# Interface mutations in a minibinder against a Streptomyces integrase

## The starting design

The target was a site-specific integrase from an unclassified Streptomyces, possibly a single domain of it, and the binder was a 67-residue minibinder. All structures and outcomes here were computed, not measured in an assay.

Target sequence: MPYFFTSSSHLVRNQRALGKLGFDVSQLLSGPAILPEGTPFFVDEDMRPVEPMCSYFFDLARHVGSESLRDYAYDLMGLEDFLAQVLDPPTDLLSATEADLVAFRRWRTQLAPVPVGPATWRRNRTAINGFYDWAVGAGLLGPV

Starting design: EEEEEEDDDDDDDDDDDEEGAENENERMYLKAMKRLRKLKRTSKGSPKKQRRARTLAIAFLYMPPGQ

Co-folded model of the target and the binder:
Amino acid sequence: MPYFFTSSSHLVRNQRALGKLGFDVSQLLSGPAILPEGTPFFVDEDMRPVEPMCSYFFDLARHVGSESLRDYAYDLMGLEDFLAQVLDPPTDLLSATEADLVAFRRWRTQLAPVPVGPATWRRNRTAINGFYDWAVGAGLLGPV
Amino acid sequence: EEEEEEDDDDDDDDDDDEEGAENENERMYLKAMKRLRKLKRTSKGSPKKQRRARTLAIAFLYMPPGQ
């Protein structure tokens, strides 16, 4: 899944490019559209934003620093990759069952080529739990 | 046959810089510009396309440099 981390280093250049295309940049920059540095943004092959990941990280970036954002992004991408490429039958983040998440823990800590230790798993689990708690609160999933 | 759409192949400038891109960030930047140009041109009267264009435009403002 294509992705990038936000940067304000080229904001002036990018504003000019958008202005040349006819977008109202001042309206885009007013209000909640301002993104912190280092926010993960996920797109498909057609440069369409990928949900629910984009919405989750827009919200998370308000509460979490850039180093944690990067770690959470990688942890969730790792889970998504497992669900799509390792799990049989494959699934996605919003369709995954509790049994699928237990299978991910076993794979991540025991069966993967480079298994992780308990401290690393606890950080993975924190990122995963945070996403699913958010998804329930956002109405994307029912209560667990 | 009646549900075919043939009206969105608009390549005004197809010497696009995607083929000259040297890394993934530069490729994504050029592709986003191309997509935004198309969405701006075709989004009139379409709230769905306007929302899509706005979301991508916000992302484009914060795209990292080409290296």

The binder met the target through its second and third helices and its C-terminal tail. The second helix ran from Met28, beside target Tyr3, Phe4 and Met47, to Lys40, beside target Gly22 and Phe23. The third helix laid Ala53, Ala57, Phe60 and Leu61 on a hydrophobic surface that included target Leu18 and Phe23. The tail reached target Phe4 and His10.

Each step applied one or more mutations to the running best and was compared with it.

## The polar edges of the second helix

Step 1 combined Asp12 to Glu with Arg35 to Lys, and predicted affinity was higher than for the starting design. Position 12 had no steady target contact in either form. Arg35 had made a salt bridge and a hydrogen bond with target Asp46, but lay near the like charge of target Arg48. Lys35 instead packed on target Asp46 and Met47, while binder Arg52 gained a hydrogen bond to the Asp46 backbone. Reduced repulsion may have helped, although neither mutation was isolated. Both were carried forward.

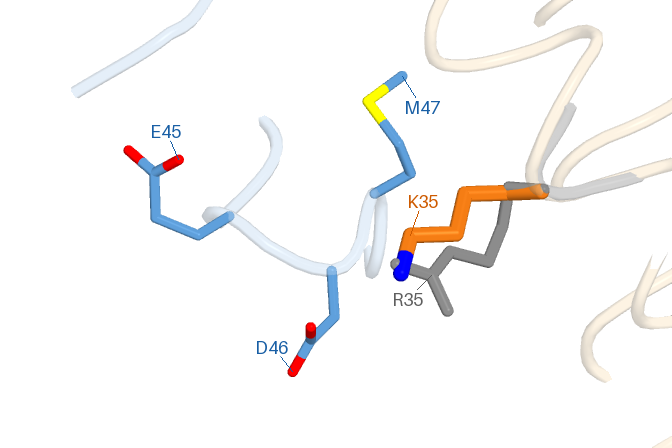
Arg35 to Lys beside target Glu45, Asp46 and Met47, with the old side chain gray, the new one orange and target residues blue. The close-ups each come from a single predicted structure, whose polar contacts are dashed; the discussion ignores those that don't recur across predictions.

When step 2 changed Lys40 to Gln, predicted affinity held. Gln kept the hydrogen bond to the backbone of target Gly22 and the packing on target Phe23, suggesting that a positive charge was unnecessary here. The running best was unchanged.

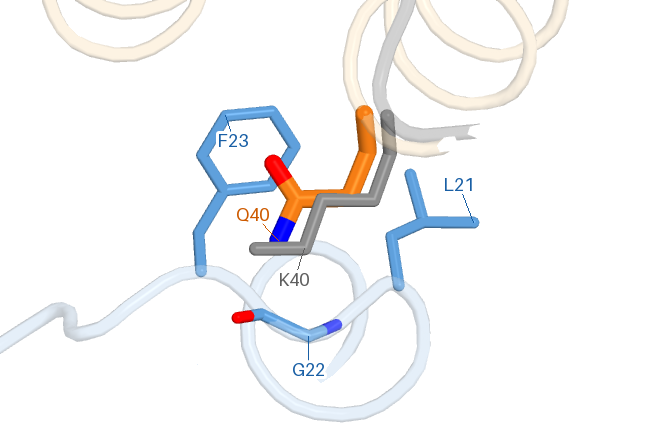
Lys40 to Gln beside target Leu21, Gly22 and Phe23.

## The third helix and its neighbours

In step 3, Phe60 to His rendered the binder less potent in the prediction and was dropped. Phe60 had packed on target Asn14, Ala17 and Leu18. His kept its backbone hydrogen bond to Asn14 but packed only on Leu18, and binder Met63 lost its own bond to Asn14. The smaller, more polar ring probably covered this largely hydrophobic patch less well.

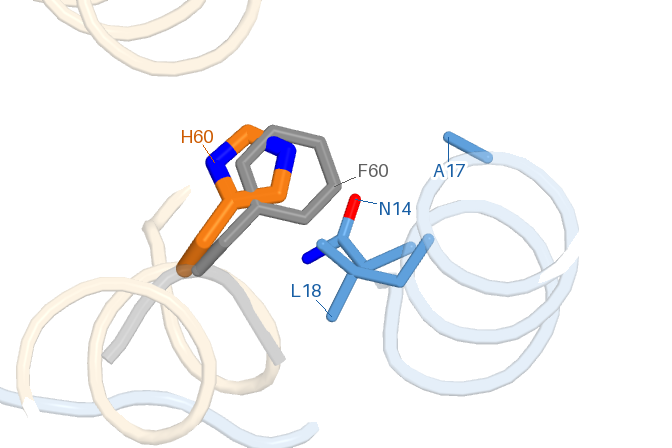
Phe60 to His beside target Asn14, Ala17 and Leu18.

In step 4, Ala32 to Pro with Arg54 to Met conferred greatly diminished predicted binding, and both were discarded. Ala32 had only grazed target Met47, and Arg54 had packed on target Leu28. The variant could not be placed reliably on the target. Proline lacks the backbone hydrogen that a helix needs and may have disrupted the second helix, but its effect was not separated from that of Met54.

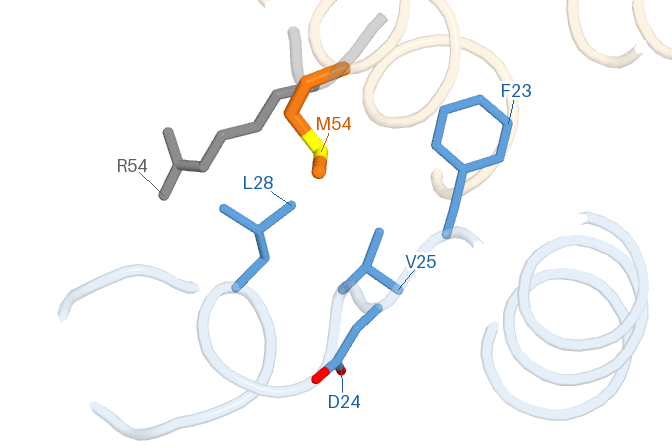
Arg54 to Met beside target Phe23, Asp24, Val25 and Leu28.

## The second helix and its flanking contacts

The step 5 variant, with Met28 to Leu, Met33 to Glu and Met63 to Asn, was predicted to bind worse and was not kept. Met28 had packed on target Pro2, Tyr3 and Phe4, whereas Leu reached only target Met47. Asn63 lost the packing on target Phe4 and the backbone bond to target Asn14. Position 33 was marginal before and after. Weaker coverage of the target's N-terminal strand was a plausible cause.

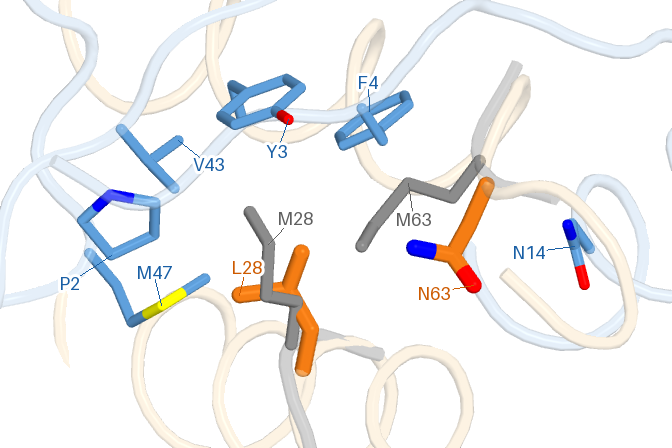
Met28 to Leu and Met63 to Asn beside target Pro2, Tyr3, Phe4, Asn14, Val43 and Met47.

In step 6, the binder carrying Tyr29 to Phe and Met33 to Lys showed essentially no change in computed affinity and was not adopted. Phe still packed on target Arg13 but, lacking a hydroxyl, lost the hydrogen bond to target Asn14. Lys33 only brushed target Leu21. The hydrogen bond therefore appeared dispensable in this setting.

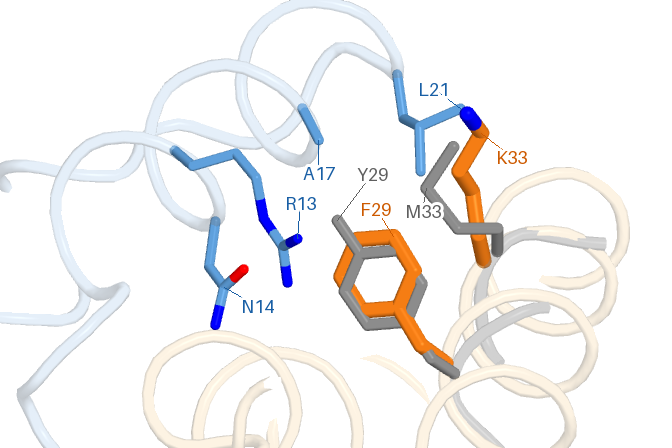
Tyr29 to Phe and Met33 to Lys beside target Arg13, Asn14, Ala17 and Leu21.

Step 7 paired Lys31 to Asn with Ala53 to Tyr, and predicted affinity was lower than for the running best. The short, neutral Asn kept contact with target Met47 but lost both the salt bridge and the hydrogen bond to target Glu45. Tyr53 packed on target Phe23, as Ala had. The lost polar contacts offered an explanation, though the aromatic ring may also have fitted poorly. Neither mutation was kept.

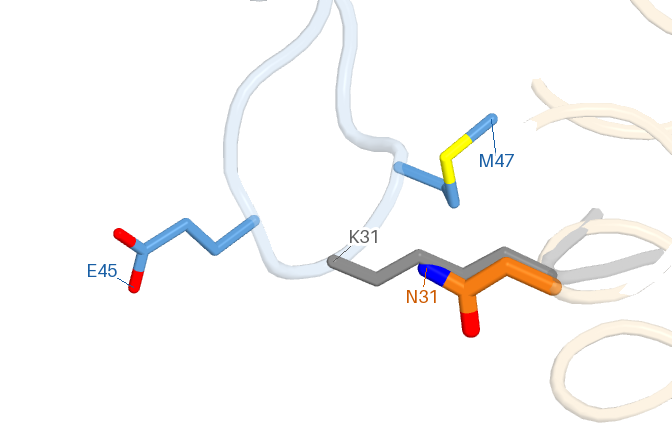
Lys31 to Asn beside target Glu45 and Met47.

With Met33 to Ala in step 8, modelled affinity held. Met had made only glancing contact with target Ala17 and Leu21, and Ala still grazed Leu21. This side chain seemed to contribute little, and the running best stood.

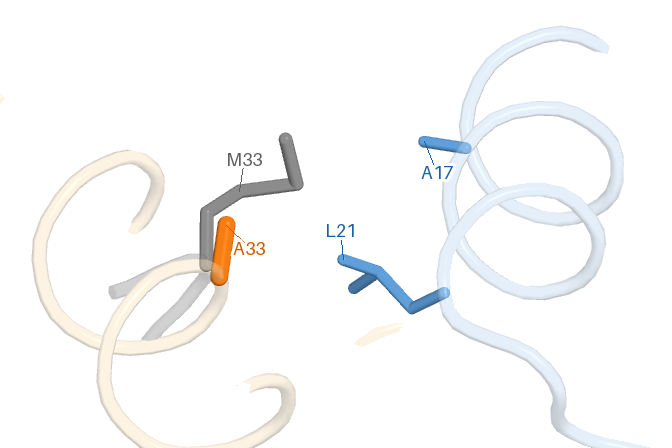
Met33 to Ala beside target Ala17 and Leu21.

## Around target Phe23 and Met47

In step 9, Leu36 to Val, Ala53 to Trp and Pro64 to Ser together left the binder far less potent in the prediction, and all were dropped. Leu36 and Ala53 had both packed on target Phe23, and Pro64 on target Phe4. No dependable binding arrangement emerged. Shortening one partner of Phe23 while greatly enlarging another may have spoiled the fit, but no single mutation could be blamed.

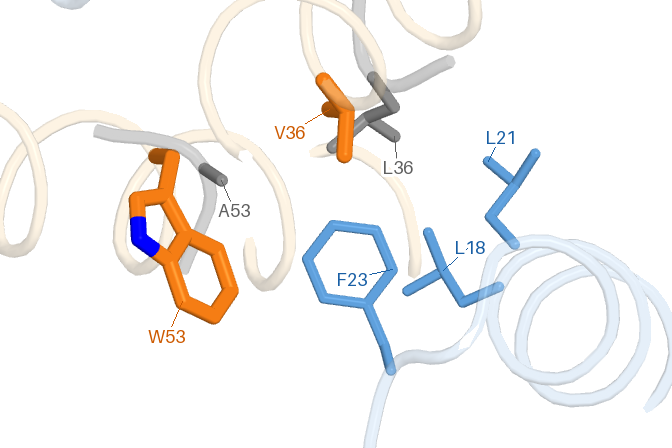
Leu36 to Val and Ala53 to Trp beside target Leu18, Leu21 and Phe23.

In step 10, Tyr29 to Trp with Ala57 to Leu conferred sharply diminished predicted binding, and the pair was rejected. Trp lost the hydrogen bond to target Asn14 and packed on target Arg13 and Ala17. Leu57 kept target Leu18 and Phe23 but not Leu28, and binder Ala53 lost contact with Phe23. Because Phe29 had given up the same hydrogen bond without evident cost, the bulk of Trp was a possible cause, though the contacts did not explain so large a loss.

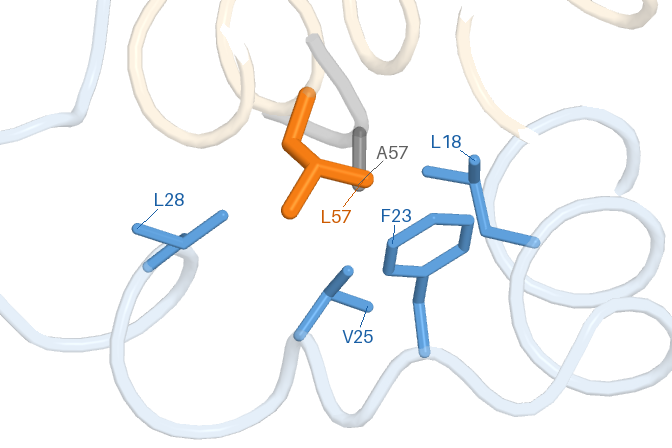
Ala57 to Leu beside target Leu18, Phe23, Val25 and Leu28.

The step 11 variant, with Asp16 to Glu, Met33 to Lys and Lys35 to Arg, was predicted to bind about as well and was not adopted. Position 16 stayed off the interface and position 33 at its fringe. Arg35 packed on target Met47 and again approached target Arg48, while binder Arg52 lost its bond to target Asp46. That Arg could return without a clear penalty cast doubt on crediting Lys35 alone for step 1.

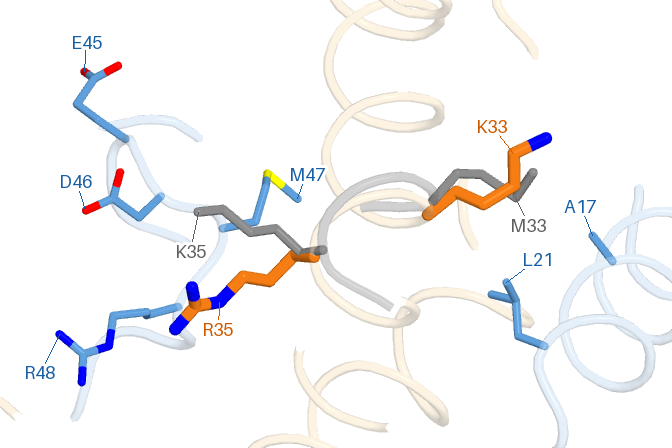
Lys35 to Arg and Met33 to Lys beside target Ala17, Leu21, Glu45, Asp46, Met47 and Arg48.

In step 12, the binder carrying Ala32 to Leu and Ala53 to Asp showed a loss of predicted affinity and was discarded. Leu32 packed more fully on target Met47, but Asp53 lost contact with target Phe23, and binder Lys31 lost its hydrogen bond to target Glu45. A carboxylate is a poor partner for a hydrophobic ring, which made Asp53 a plausible but unconfirmed cause.

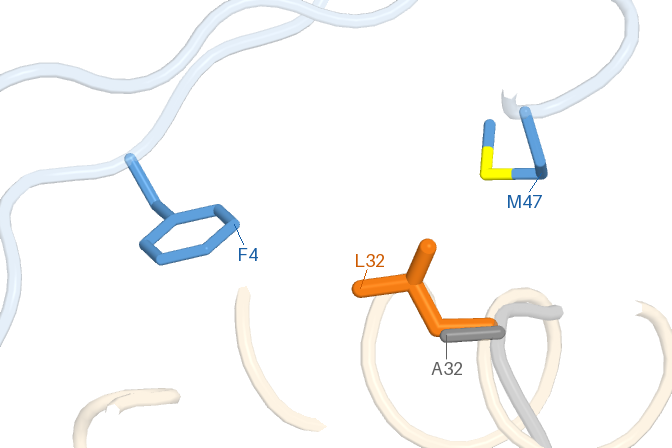
Ala32 to Leu beside target Phe4 and Met47.

## The ends of the binder chain

Step 13 changed Pro64 to Asp, and predicted affinity was higher than for the running best. Pro had packed on target Phe4, whereas Asp packed on target His10. Binder Pro65 gained contact with target Arg13, and binder Tyr29 and Leu61 with target Asn14. The tail may have settled better against this polar, partly basic surface, although Asp formed no salt bridge. The mutation was carried forward.

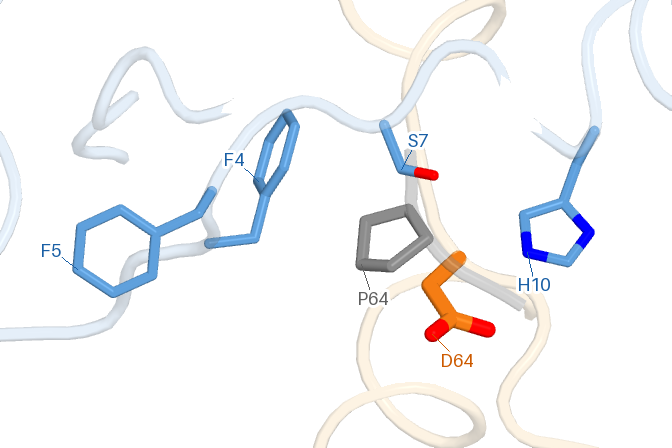
Pro64 to Asp beside target Phe4, Phe5, Ser7 and His10.

When step 14 changed Glu1 to Asp, computed affinity held. Neither residue made steady contact with the target, and the charge was conserved. The running best was retained.

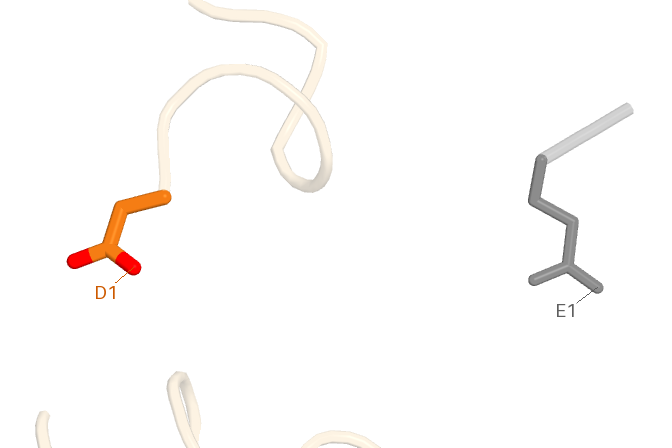
Glu1 to Asp, with the old binder laid onto the new pose and no target residue close enough to be drawn.

## The third helix and the region around target Leu18 and Leu21

In step 15, Arg54 to Leu, Phe60 to Ala and Leu61 to Asp rendered the binder far less potent in the prediction, and none was kept. The binder shifted on the target, with position 54 moving from target Leu28 to Leu11. Ala60 scarcely reached target Asn14. Asp61 abandoned target Leu18 and Leu29 for a hydrogen bond to target His10 and a salt bridge to target Arg13. These polar contacts apparently could not replace the lost hydrophobic packing.

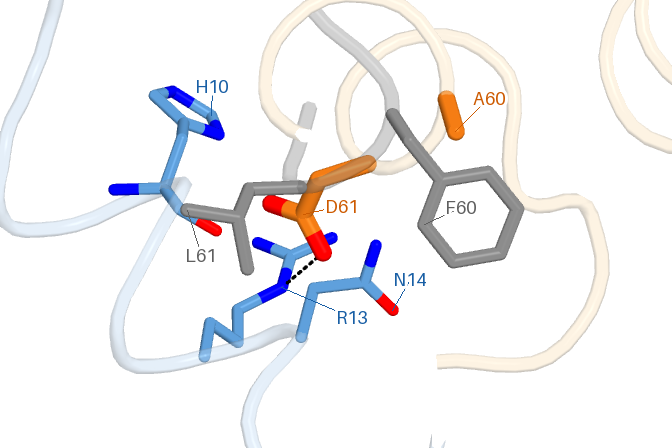
Leu61 to Asp and Phe60 to Ala beside target His10, Arg13 and Asn14, with the old binder laid onto the new pose.

In step 16, Ala53 to Leu, Ala57 to Leu and Ala59 to Gly conferred improved predicted binding, and all were carried forward. Leu53 packed on target Phe23. Leu57 kept target Leu18 and Phe23 and exchanged Leu28 for Val25, while Gly59 largely withdrew from target Phe41. The leucines may have filled the space around Phe23 better, but individual contributions were unresolved. Leu57 had also been present in step 10, so its value may depend on the accompanying residues.

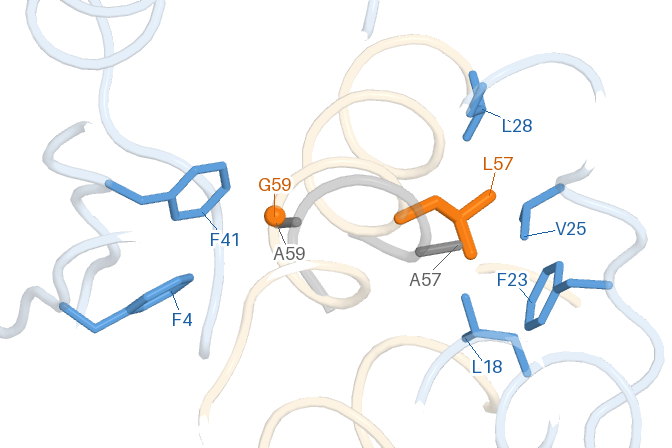
Ala57 to Leu and Ala59 to Gly beside target Phe4, Leu18, Phe23, Val25, Leu28 and Phe41.

The step 17 variant, with Asn23 to Ser, Met33 to Gln and Lys49 to Leu, was predicted to bind about as well and was not adopted. Binder positions 23 and 49 had no steady target contact, and Gln33 packed on target Leu21 much as Met had.

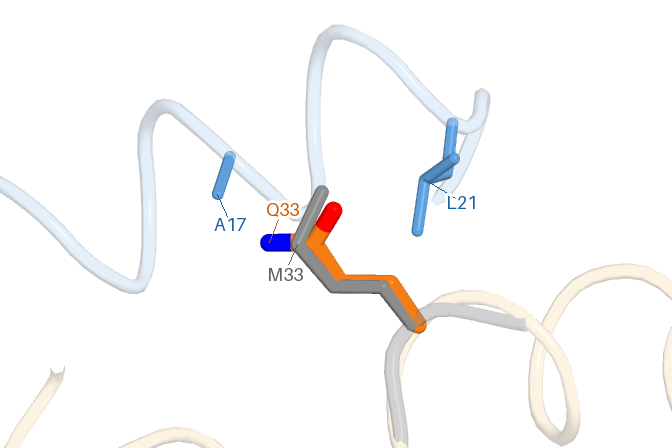
Met33 to Gln beside target Ala17 and Leu21.

## The resulting complex

The overall best was the step 16 design, which had a confidently modelled interface and was predicted to bind far better than the start. It carried Asp12 to Glu, Arg35 to Lys, Ala53 to Leu, Ala57 to Leu, Ala59 to Gly and Pro64 to Asp.

Final design: EEEEEEDDDDDEDDDDDEEGAENENERMYLKAMKKLRKLKRTSKGSPKKQRRLRTLLIGFLYMDPGQ

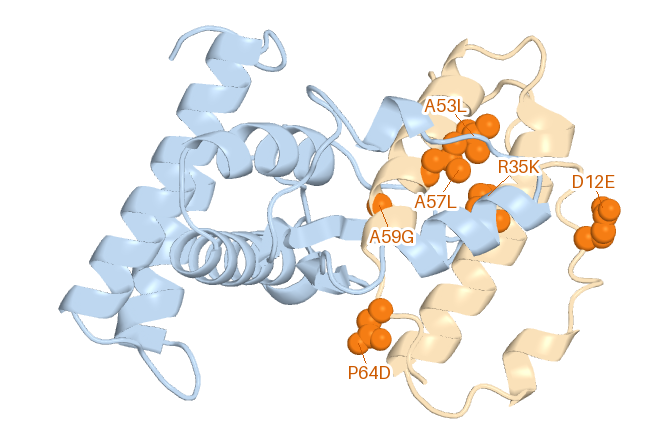
The whole final complex, with the target pale blue, the binder pale orange and side chains that differ from the start as orange spheres.

## What the target wants from a binder

The predictions favored a hydrophobic core, with binder Leu36, Leu53 and Leu57 around target Phe23, and Phe60 and Leu61 over target Leu18. Binder Ile58 and Tyr62 extended this surface to target Leu35, though neither was varied. Backbone hydrogen bonds from binder positions 60, 61 and 63 engaged target Asn14.

At the edges, the predictions favored Asp64 beside target His10, the only gain traced to a single mutation. Grouped mutations also supported keeping Met28, Met63 beside target Phe4, and Lys31 beside target Glu45. Binder position 29 accepted Tyr or Phe, positions 35 and 40 accepted alternative long polar side chains, and position 33 was broadly tolerant.

The predictions disfavored His at binder position 60. With less certainty, because they came in combinations, they also argued against Pro or Leu at 32, Trp at 29, aromatic residues or Asp at 53, replacing Arg54, and trading the hydrophobic bulk of Phe60 and Leu61 for small or charged side chains.